Designing a minibinder for an eL8 family domain

The surface this binder covers is made of two helices and their neighboring loops, with aromatic side chains in the middle and charged ones around the rim. It belongs to a ribosomal protein eL8/eL30/eS12/Gadd45 domain-containing protein.

Target sequence: MRDKVFSYLGFAARTRNLVTGYNTCIMMMEKRKVKLLILTKDLAENTVKKMLQQCNKSNVEYRIFGSSDELSQITGKTGKGIFGITDQHFAEIICKEIDRIQSEKEGF

Starting binder, 65 residues: SPEEGYEDFAPLSAEELAEVFRWLVEKGRRGQVSPRIGREARRLLRRIRRLSARERARELARILA

A model of the two together, with the target as the first chain:
């Protein structure tokens, strides 16, 4: 069974509340449109560092979660590792679901 | 699965889908999704408890298609 977080991400994508890609997410953070940035665990360290610097500059919540394969399928694309949620309500739900999943995996 | 859109929403409970449907109704009122999507979501909210989990996911996928 798929985690519920992928259902919410799919919903956000279909309602145009999800943006993806390095340059697009930087631009949208500068415009204060991104409410949660998701970075996949398989991103290069330099890419993660640059994106987190922008998140801190723009005061954007972020989570490191999932793989490029898992999350790219949601958008019908390949090779995506950077996802911006642009709706506050879904950003909060998705953040809570990510935290629940990661807390369960860290039970020790 | 030939029902890939359905599978995206299958994990959500009736309560979780009801929240999504309420959000769609509100977005439709504000012009942030089409009015059709808002109306369909409102209709489904009235009968969501009578649908199986599979039926609920299928209806959400259909509305968003």
């Amino acid at each position: 069974m798929r985690d519920k977080v992928f259902s919410y991400l799919g919903f956000a994508a279909r309602t145009r509340n999800l943006v993806t890609g390095y340059n697009t997410c930087i631009m949208m953070m500068e415009k204060r449109k991104v409410k949660l940035l998701i970075l996949t665990k398989d991103l290069a360290e330099n890419t993660v560092k640059k994106m987190l610097q922008q998140c801190n500059k723009s005061n954007v919540e972020y989570r490191i979660f999932g793989s490029s394969d898992e999350l790219s399928q949601i958008t019908g694309k390949t090779g995506k590792g950077i996802f911006g949620i642009t709706d506050q309500h879904f950003a909060e739900i998705i953040c809570k679901e990510i935290d629940r999943i990661q807390s369960e995996k860290e039970g020790f | 699965s030939p029902e890939e859109g359905y599978e995206d929403f299958a994990p959500l409970s009736a309560e979780e889908l009801a929240e999504v449907f309420r959000w769609l109704v509100e977005k439709g009122r504000r012009g942030q999704v089409s009015p059709r999507i808002g109306r369909e979501a409102r209709r489904l909210l009235r009968r969501i408890r009578r649908l199986s989990a599979r039926e609920r996911a299928r209806e959400l996928a259909r509305i968003l298609a």

All structures here, and all gains or losses in binding, are computed rather than measured. Mutations are always in the binder, and each mutant is built on and compared with the best design so far, called the template.

What happens with Glu19 to Met and Val20 to Leu, both in helix 2? Glu19 hydrogen-bonds to target His89, and Val20 rests on target Phe11 and Phe90.

Prediction: The pair is expected to enhance affinity greatly, and this mutant becomes the template. Leu20 keeps both phenylalanine contacts, while Met19 only grazes target Tyr8 and Ile93. More nonpolar surface probably suits this aromatic patch, though neither mutation can be credited alone.

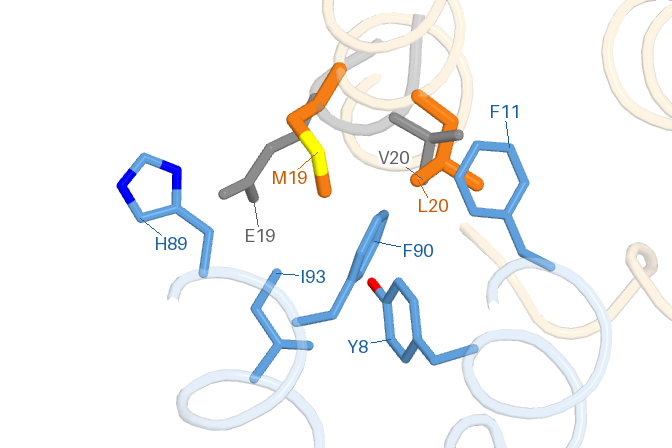
Val20 to Leu and Glu19 to Met, old side chains gray and new ones orange, with target residues including Phe11, His89 and Phe90 in blue. Dashes in these pictures mark polar contacts in a single prediction; only those that persist from model to model count as bonds in the text.

What about Asp8 to Leu in helix 1, with Trp23 to Ser and Lys27 to Met in helix 2? Asp8 forms salt bridges with target Arg2 and Arg14, Trp23 spreads over target Phe11, Thr15, Phe90 and nearby loops, and Lys27 pairs with target Asp87.

Prediction: Affinity is expected to rise, and all three mutations enter the template. Leu8 lies against target Ser7 and Gly10, Ser23 touches target Phe90, and Met27 meets target Thr15 and Phe90. Binder residues 19 and 20 also gain contacts, so closer packing may outweigh the lost salt bridges.

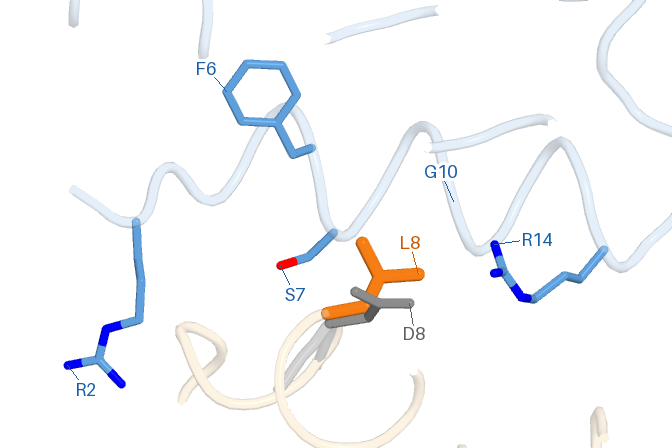
Asp8 to Leu, with target Arg2, Ser7, Gly10 and Arg14.

How do Glu16 to Gln in helix 2 and Gly31 to Met in the following loop fare? Glu16 pairs with target Lys4 but sits near the like charge of target Glu97. The Gly31 backbone hydrogen-bonds to target Arg16.

Prediction: They are expected to reduce affinity sharply. The binder sits differently, and neither new residue keeps a steady contact. The salt bridge, glycine's backbone freedom, or both may matter.

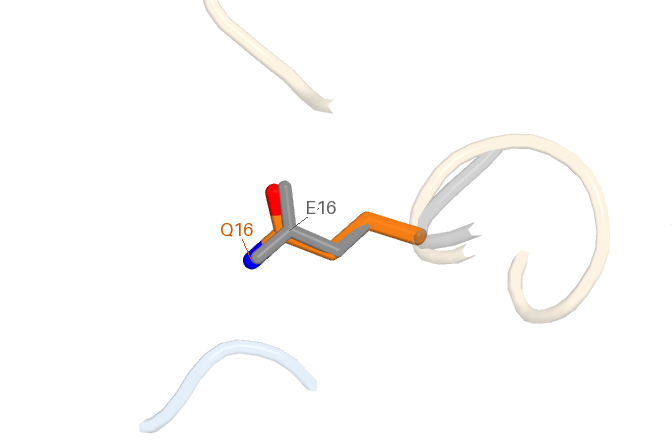
Glu16 to Gln, with the old binder overlaid on the new pose.

What if we combine Leu8 to Met, Glu16 to Lys and Leu20 to Glu? On the target, Leu8 touches Ser7 and Gly10, Glu16 pairs with Lys4, and Leu20 nestles among Tyr8, Phe11 and Phe90.

Prediction: A large loss of affinity is expected, with no reliable placement of the binder. Glu20 would probably bury a charge among rings, and Lys16 could repel target Lys4.

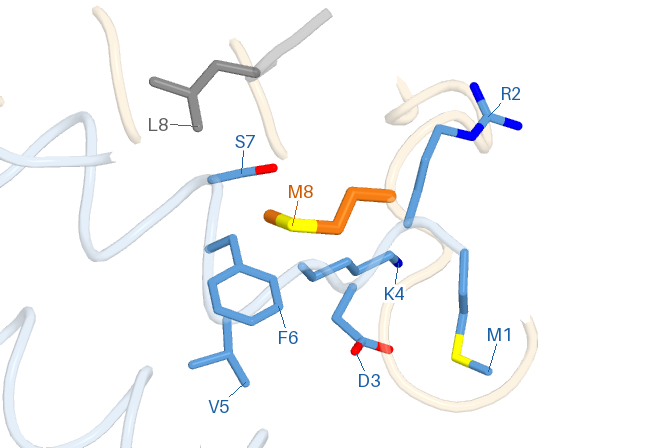
Leu8 to Met, overlaid on the earlier pose, with target Arg2, Phe6 and Ser7.

What follows from Pro11 to Tyr, Arg30 to His and Leu64 to Asn? Loop residue Pro11 touches target Arg2, Arg30 in helix 2 pairs with target Asp87, and Leu64 in helix 4 leans on target Phe11 and Arg14.

Prediction: This set is expected to reduce affinity greatly. No clear complex emerges to explain why, although polar Asn64 seems a poor cover for target Phe11.

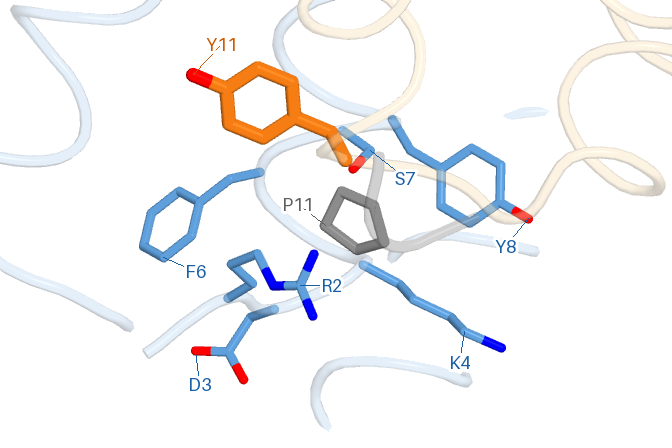
Pro11 to Tyr, overlaid on the earlier pose, with target Arg2, Lys4 and Ser7.

What do Leu8 to Asp and Gly28 to Ala do? Leu8 lies on target Ser7 and Gly10, while Gly28 in helix 2 has no lasting target contact.

Prediction: Affinity is expected to stay about the same, and the template is kept. Asp8 regains its salt bridges to target Arg2 and Arg14, and Ala28 stays out of contact. Charge pairing and packing seem interchangeable at position 8, whose backbone hydrogen-bonds to target Ser7 either way.

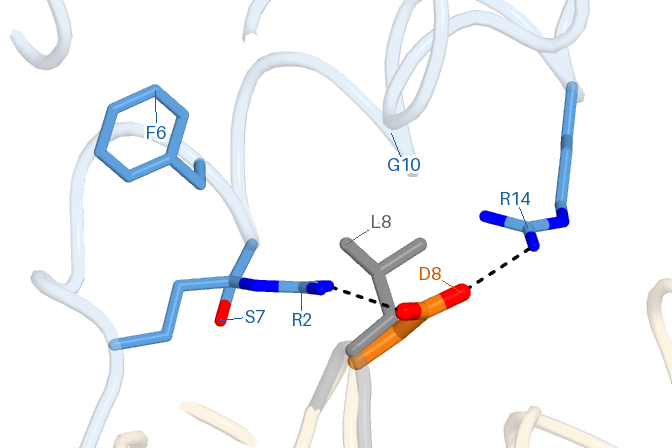
Leu8 to Asp, with target Arg2, Ser7 and Arg14.

And Leu8 to Tyr, Phe9 to Met and Leu20 to Pro? Leu8 and Phe9 in helix 1 both touch target Ser7, and Phe9 joins Leu20 against target Phe11.

Prediction: Expected affinity falls steeply, and the binder's position becomes uncertain. Proline may disrupt helix 2, and removing the Phe9 ring may add to the cost.

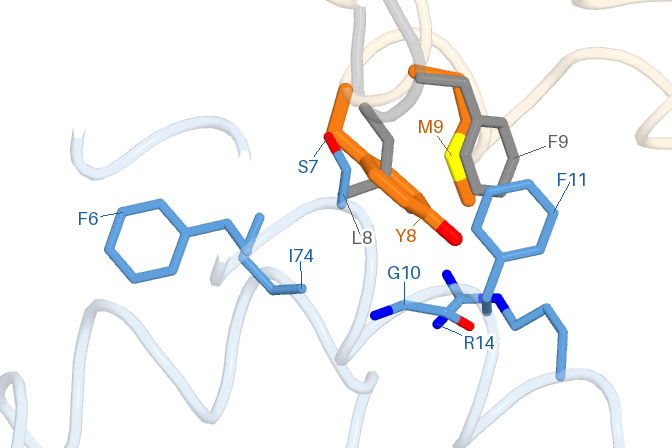
Leu8 to Tyr and Phe9 to Met, with target Ser7, Gly10, Phe11 and Arg14.

What comes of Ala10 to Gly and Leu12 to Glu? Ala10 in helix 1 makes no steady target contact, while loop residue Leu12 fits against target Lys4, Ser7 and Tyr8.

Prediction: These are expected to reduce affinity severely, leaving no dependable binding mode. Glutamate probably spoils a nonpolar contact, and glycine may loosen the helix.

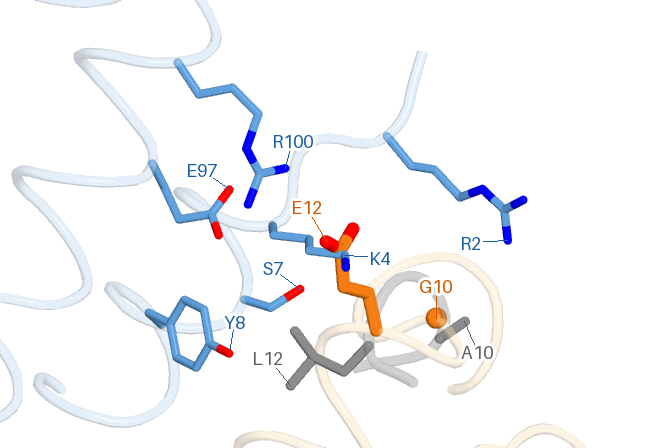
Leu12 to Glu and Ala10 to Gly, overlaid on the earlier pose, with target Lys4, Ser7 and Tyr8.

How about Leu8 to Asp with Leu12 to Phe? Both leucines touch target Ser7, and Leu12 also reaches target Lys4 and Tyr8.

Prediction: Much weaker binding is expected. Asp8 pairs with target Arg14, Phe12 misses target Lys4, and binder Leu20 loses target Tyr8. Since Asp8 is tolerated in an earlier mutant, the likelier cause is the bulky ring at position 12.

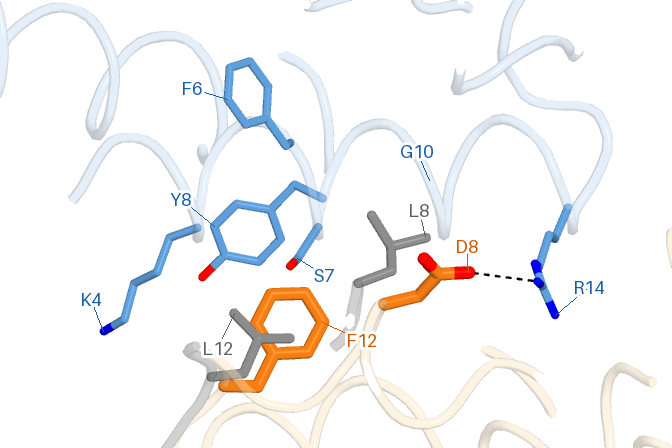
Leu8 to Asp and Leu12 to Phe, with target Lys4, Ser7, Tyr8 and Arg14.

What if Glu16 to Arg accompanies Leu20 to Glu? Glu16 pairs with target Lys4, and Leu20 sits in the target's aromatic patch.

Prediction: The mutant is expected to lose much of its affinity and cannot be placed with certainty. Any attraction of Arg16 to target Glu97 apparently fails to offset a broken salt bridge and a charge among the rings.

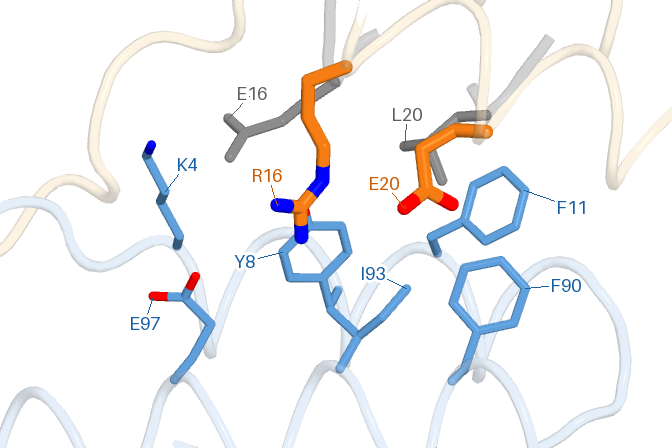
Leu20 to Glu and Glu16 to Arg, overlaid on the earlier pose, with target Lys4, Phe11, Phe90 and Glu97.

What of Met19 to Trp and Leu20 to Trp? Met19 contacts target Phe90 and Ile93, and Leu20 contacts target Tyr8, Phe11 and Phe90.

Prediction: Together they are expected to reduce affinity greatly. Trp20 keeps the aromatic contacts and adds target Ser7, but Trp19 shifts to target His89, and binder Leu12 and Glu16 no longer press against target Lys4. The large rings may crowd the interface.

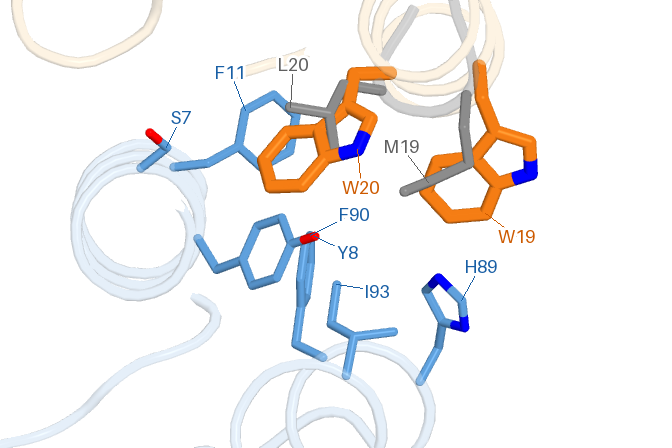
Leu20 to Trp and Met19 to Trp, with target Tyr8, Phe11, His89 and Phe90.

Where do Leu24 to Phe, Gln32 to Lys and Leu64 to Gln lead? Leu24 in helix 2 and Leu64 both touch target Phe11. Loop residue Gln32 hydrogen-bonds to target Thr15, Arg16 and Asn17.

Prediction: Computed affinity drops sharply, with no trustworthy bound structure. Lysine probably cannot reproduce the glutamine's hydrogen bonds, and the packing around target Phe11 may suffer too.

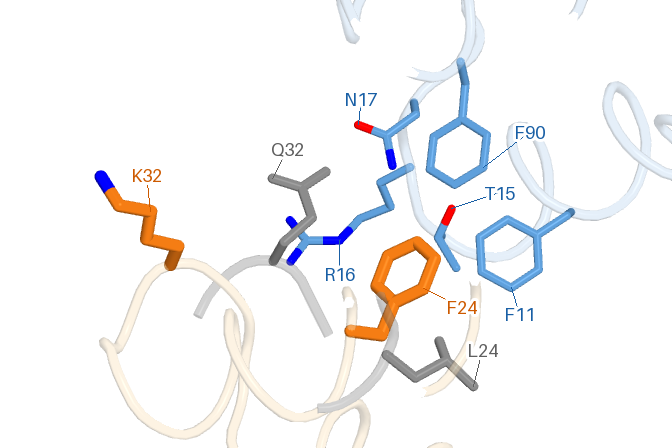
Leu24 to Phe and Gln32 to Lys, overlaid on the earlier pose, with target Phe11, Thr15, Arg16 and Asn17.

What results from Ser23 to Ile and Leu24 to Met? Ser23 touches target Phe90, and Leu24 touches target Phe11.

Prediction: The pair is expected to reduce affinity. Both new residues contact target Phe11, and Ile23 trades target Phe90 for His89. Binder Met19 also loses target Phe90, and binder Gly31 and Gln32 lose hydrogen bonds, perhaps because added bulk nudges helix 2.

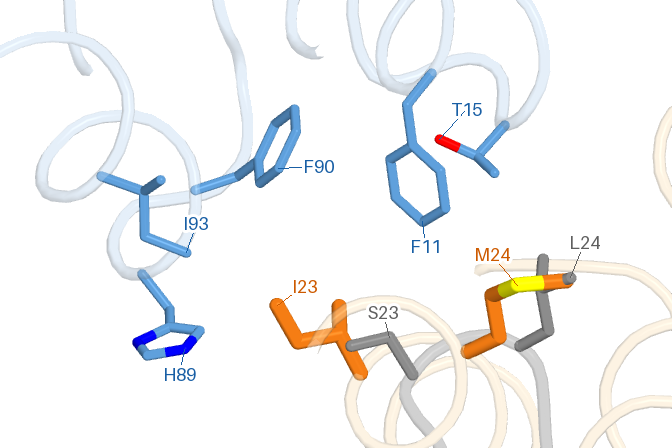
Ser23 to Ile and Leu24 to Met, with target Phe11, His89 and Phe90.

How does the binder respond to Leu20 to Val and Arg30 to Val? Leu20 meets target Tyr8, Phe11 and Phe90, and Arg30 pairs with target Asp87.

Prediction: Little change in affinity is expected, and the template stands. Val20 touches only target Phe11, and Val30 has no steady partner. This suggests that a smaller aliphatic residue suffices at position 20 and that this salt bridge is dispensable.

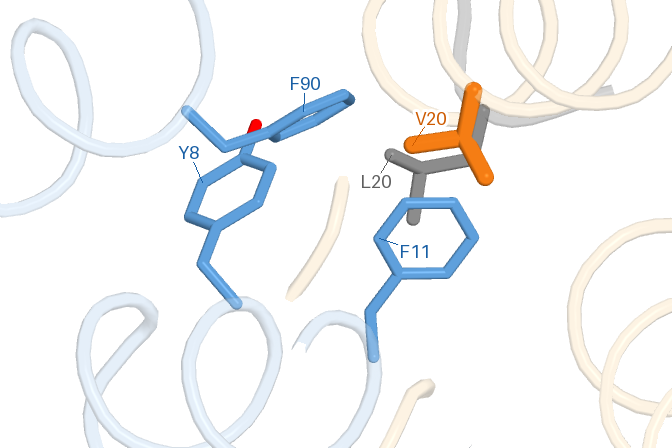
Leu20 to Val, with target Tyr8, Phe11 and Phe90.

What about Phe9 to Asp and Met27 to His? Phe9 lies against target Ser7 and Phe11, and Met27 against target Thr15 and Phe90.

Prediction: A steep reduction in affinity is expected, and no convincing complex forms. Polar replacements probably cover the target's phenylalanines poorly.

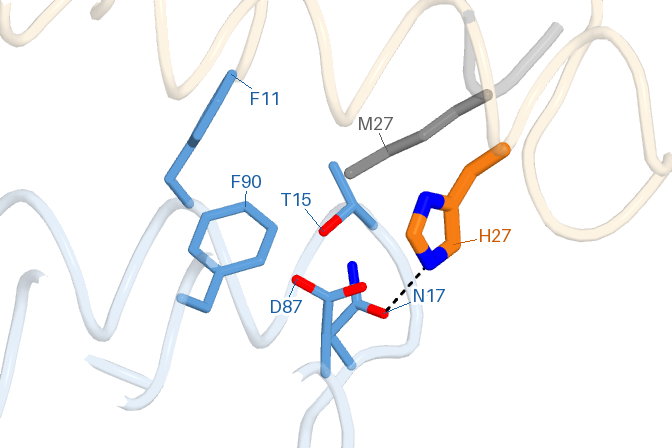
Met27 to His, with target Thr15, Asp87 and Phe90.

What happens with Phe9 to Asn and Leu12 to Trp? Both original residues touch target Ser7, with Phe9 also on target Phe11 and Leu12 on target Lys4 and Tyr8.

Prediction: They are expected to reduce affinity greatly, leaving the binder's placement unresolved. Asparagine gives up aromatic packing, and tryptophan may be too large for position 12.

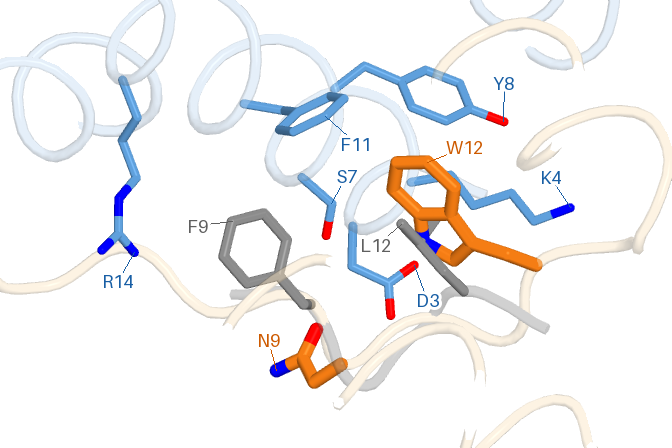
Leu12 to Trp and Phe9 to Asn, with target Lys4, Ser7, Tyr8 and Phe11.

The best design carries Asp8 to Leu, Glu19 to Met, Val20 to Leu, Trp23 to Ser and Lys27 to Met. Its interface is modelled with confidence, and its predicted affinity is far above that of the start.

Final sequence: SPEEGYELFAPLSAEELAMLFRSLVEMGRRGQVSPRIGREARRLLRRIRRLSARERARELARILA

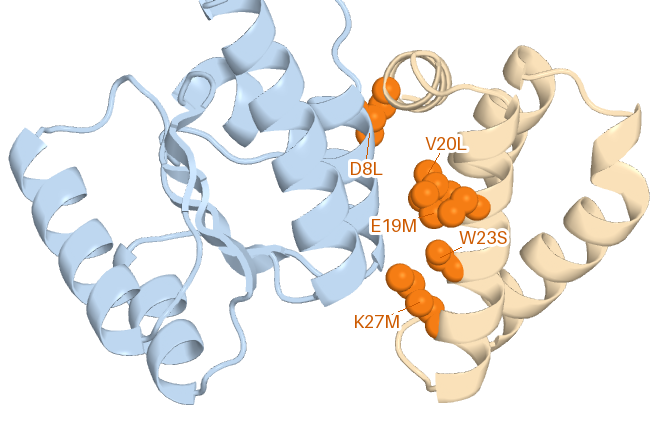
The whole final complex, target pale blue and binder pale orange, with side chains that differ from the start as orange spheres.

So what does this target want? The predictions favor a nonpolar cover over target Tyr8, Phe11 and Phe90. The binder supplies it with an aromatic Phe9, leucines at 12, 24, 60 and 64, Leu or Val at 20, and flexible methionines at 19 and 27 beside a small Ser23. Because the mutations come in groups, these individual preferences are inferences.

At the rim, the predictions favor keeping binder Glu16 against target Lys4, and binder Gly31 and Gln32 hydrogen-bonded around target Arg16. Binder position 8 accepts Leu or Asp, and Arg30 appears optional. The predictions disfavor charge or proline at 20, charge at 12, polar residues at 9 and 64, and large rings at 12, 19 and 20.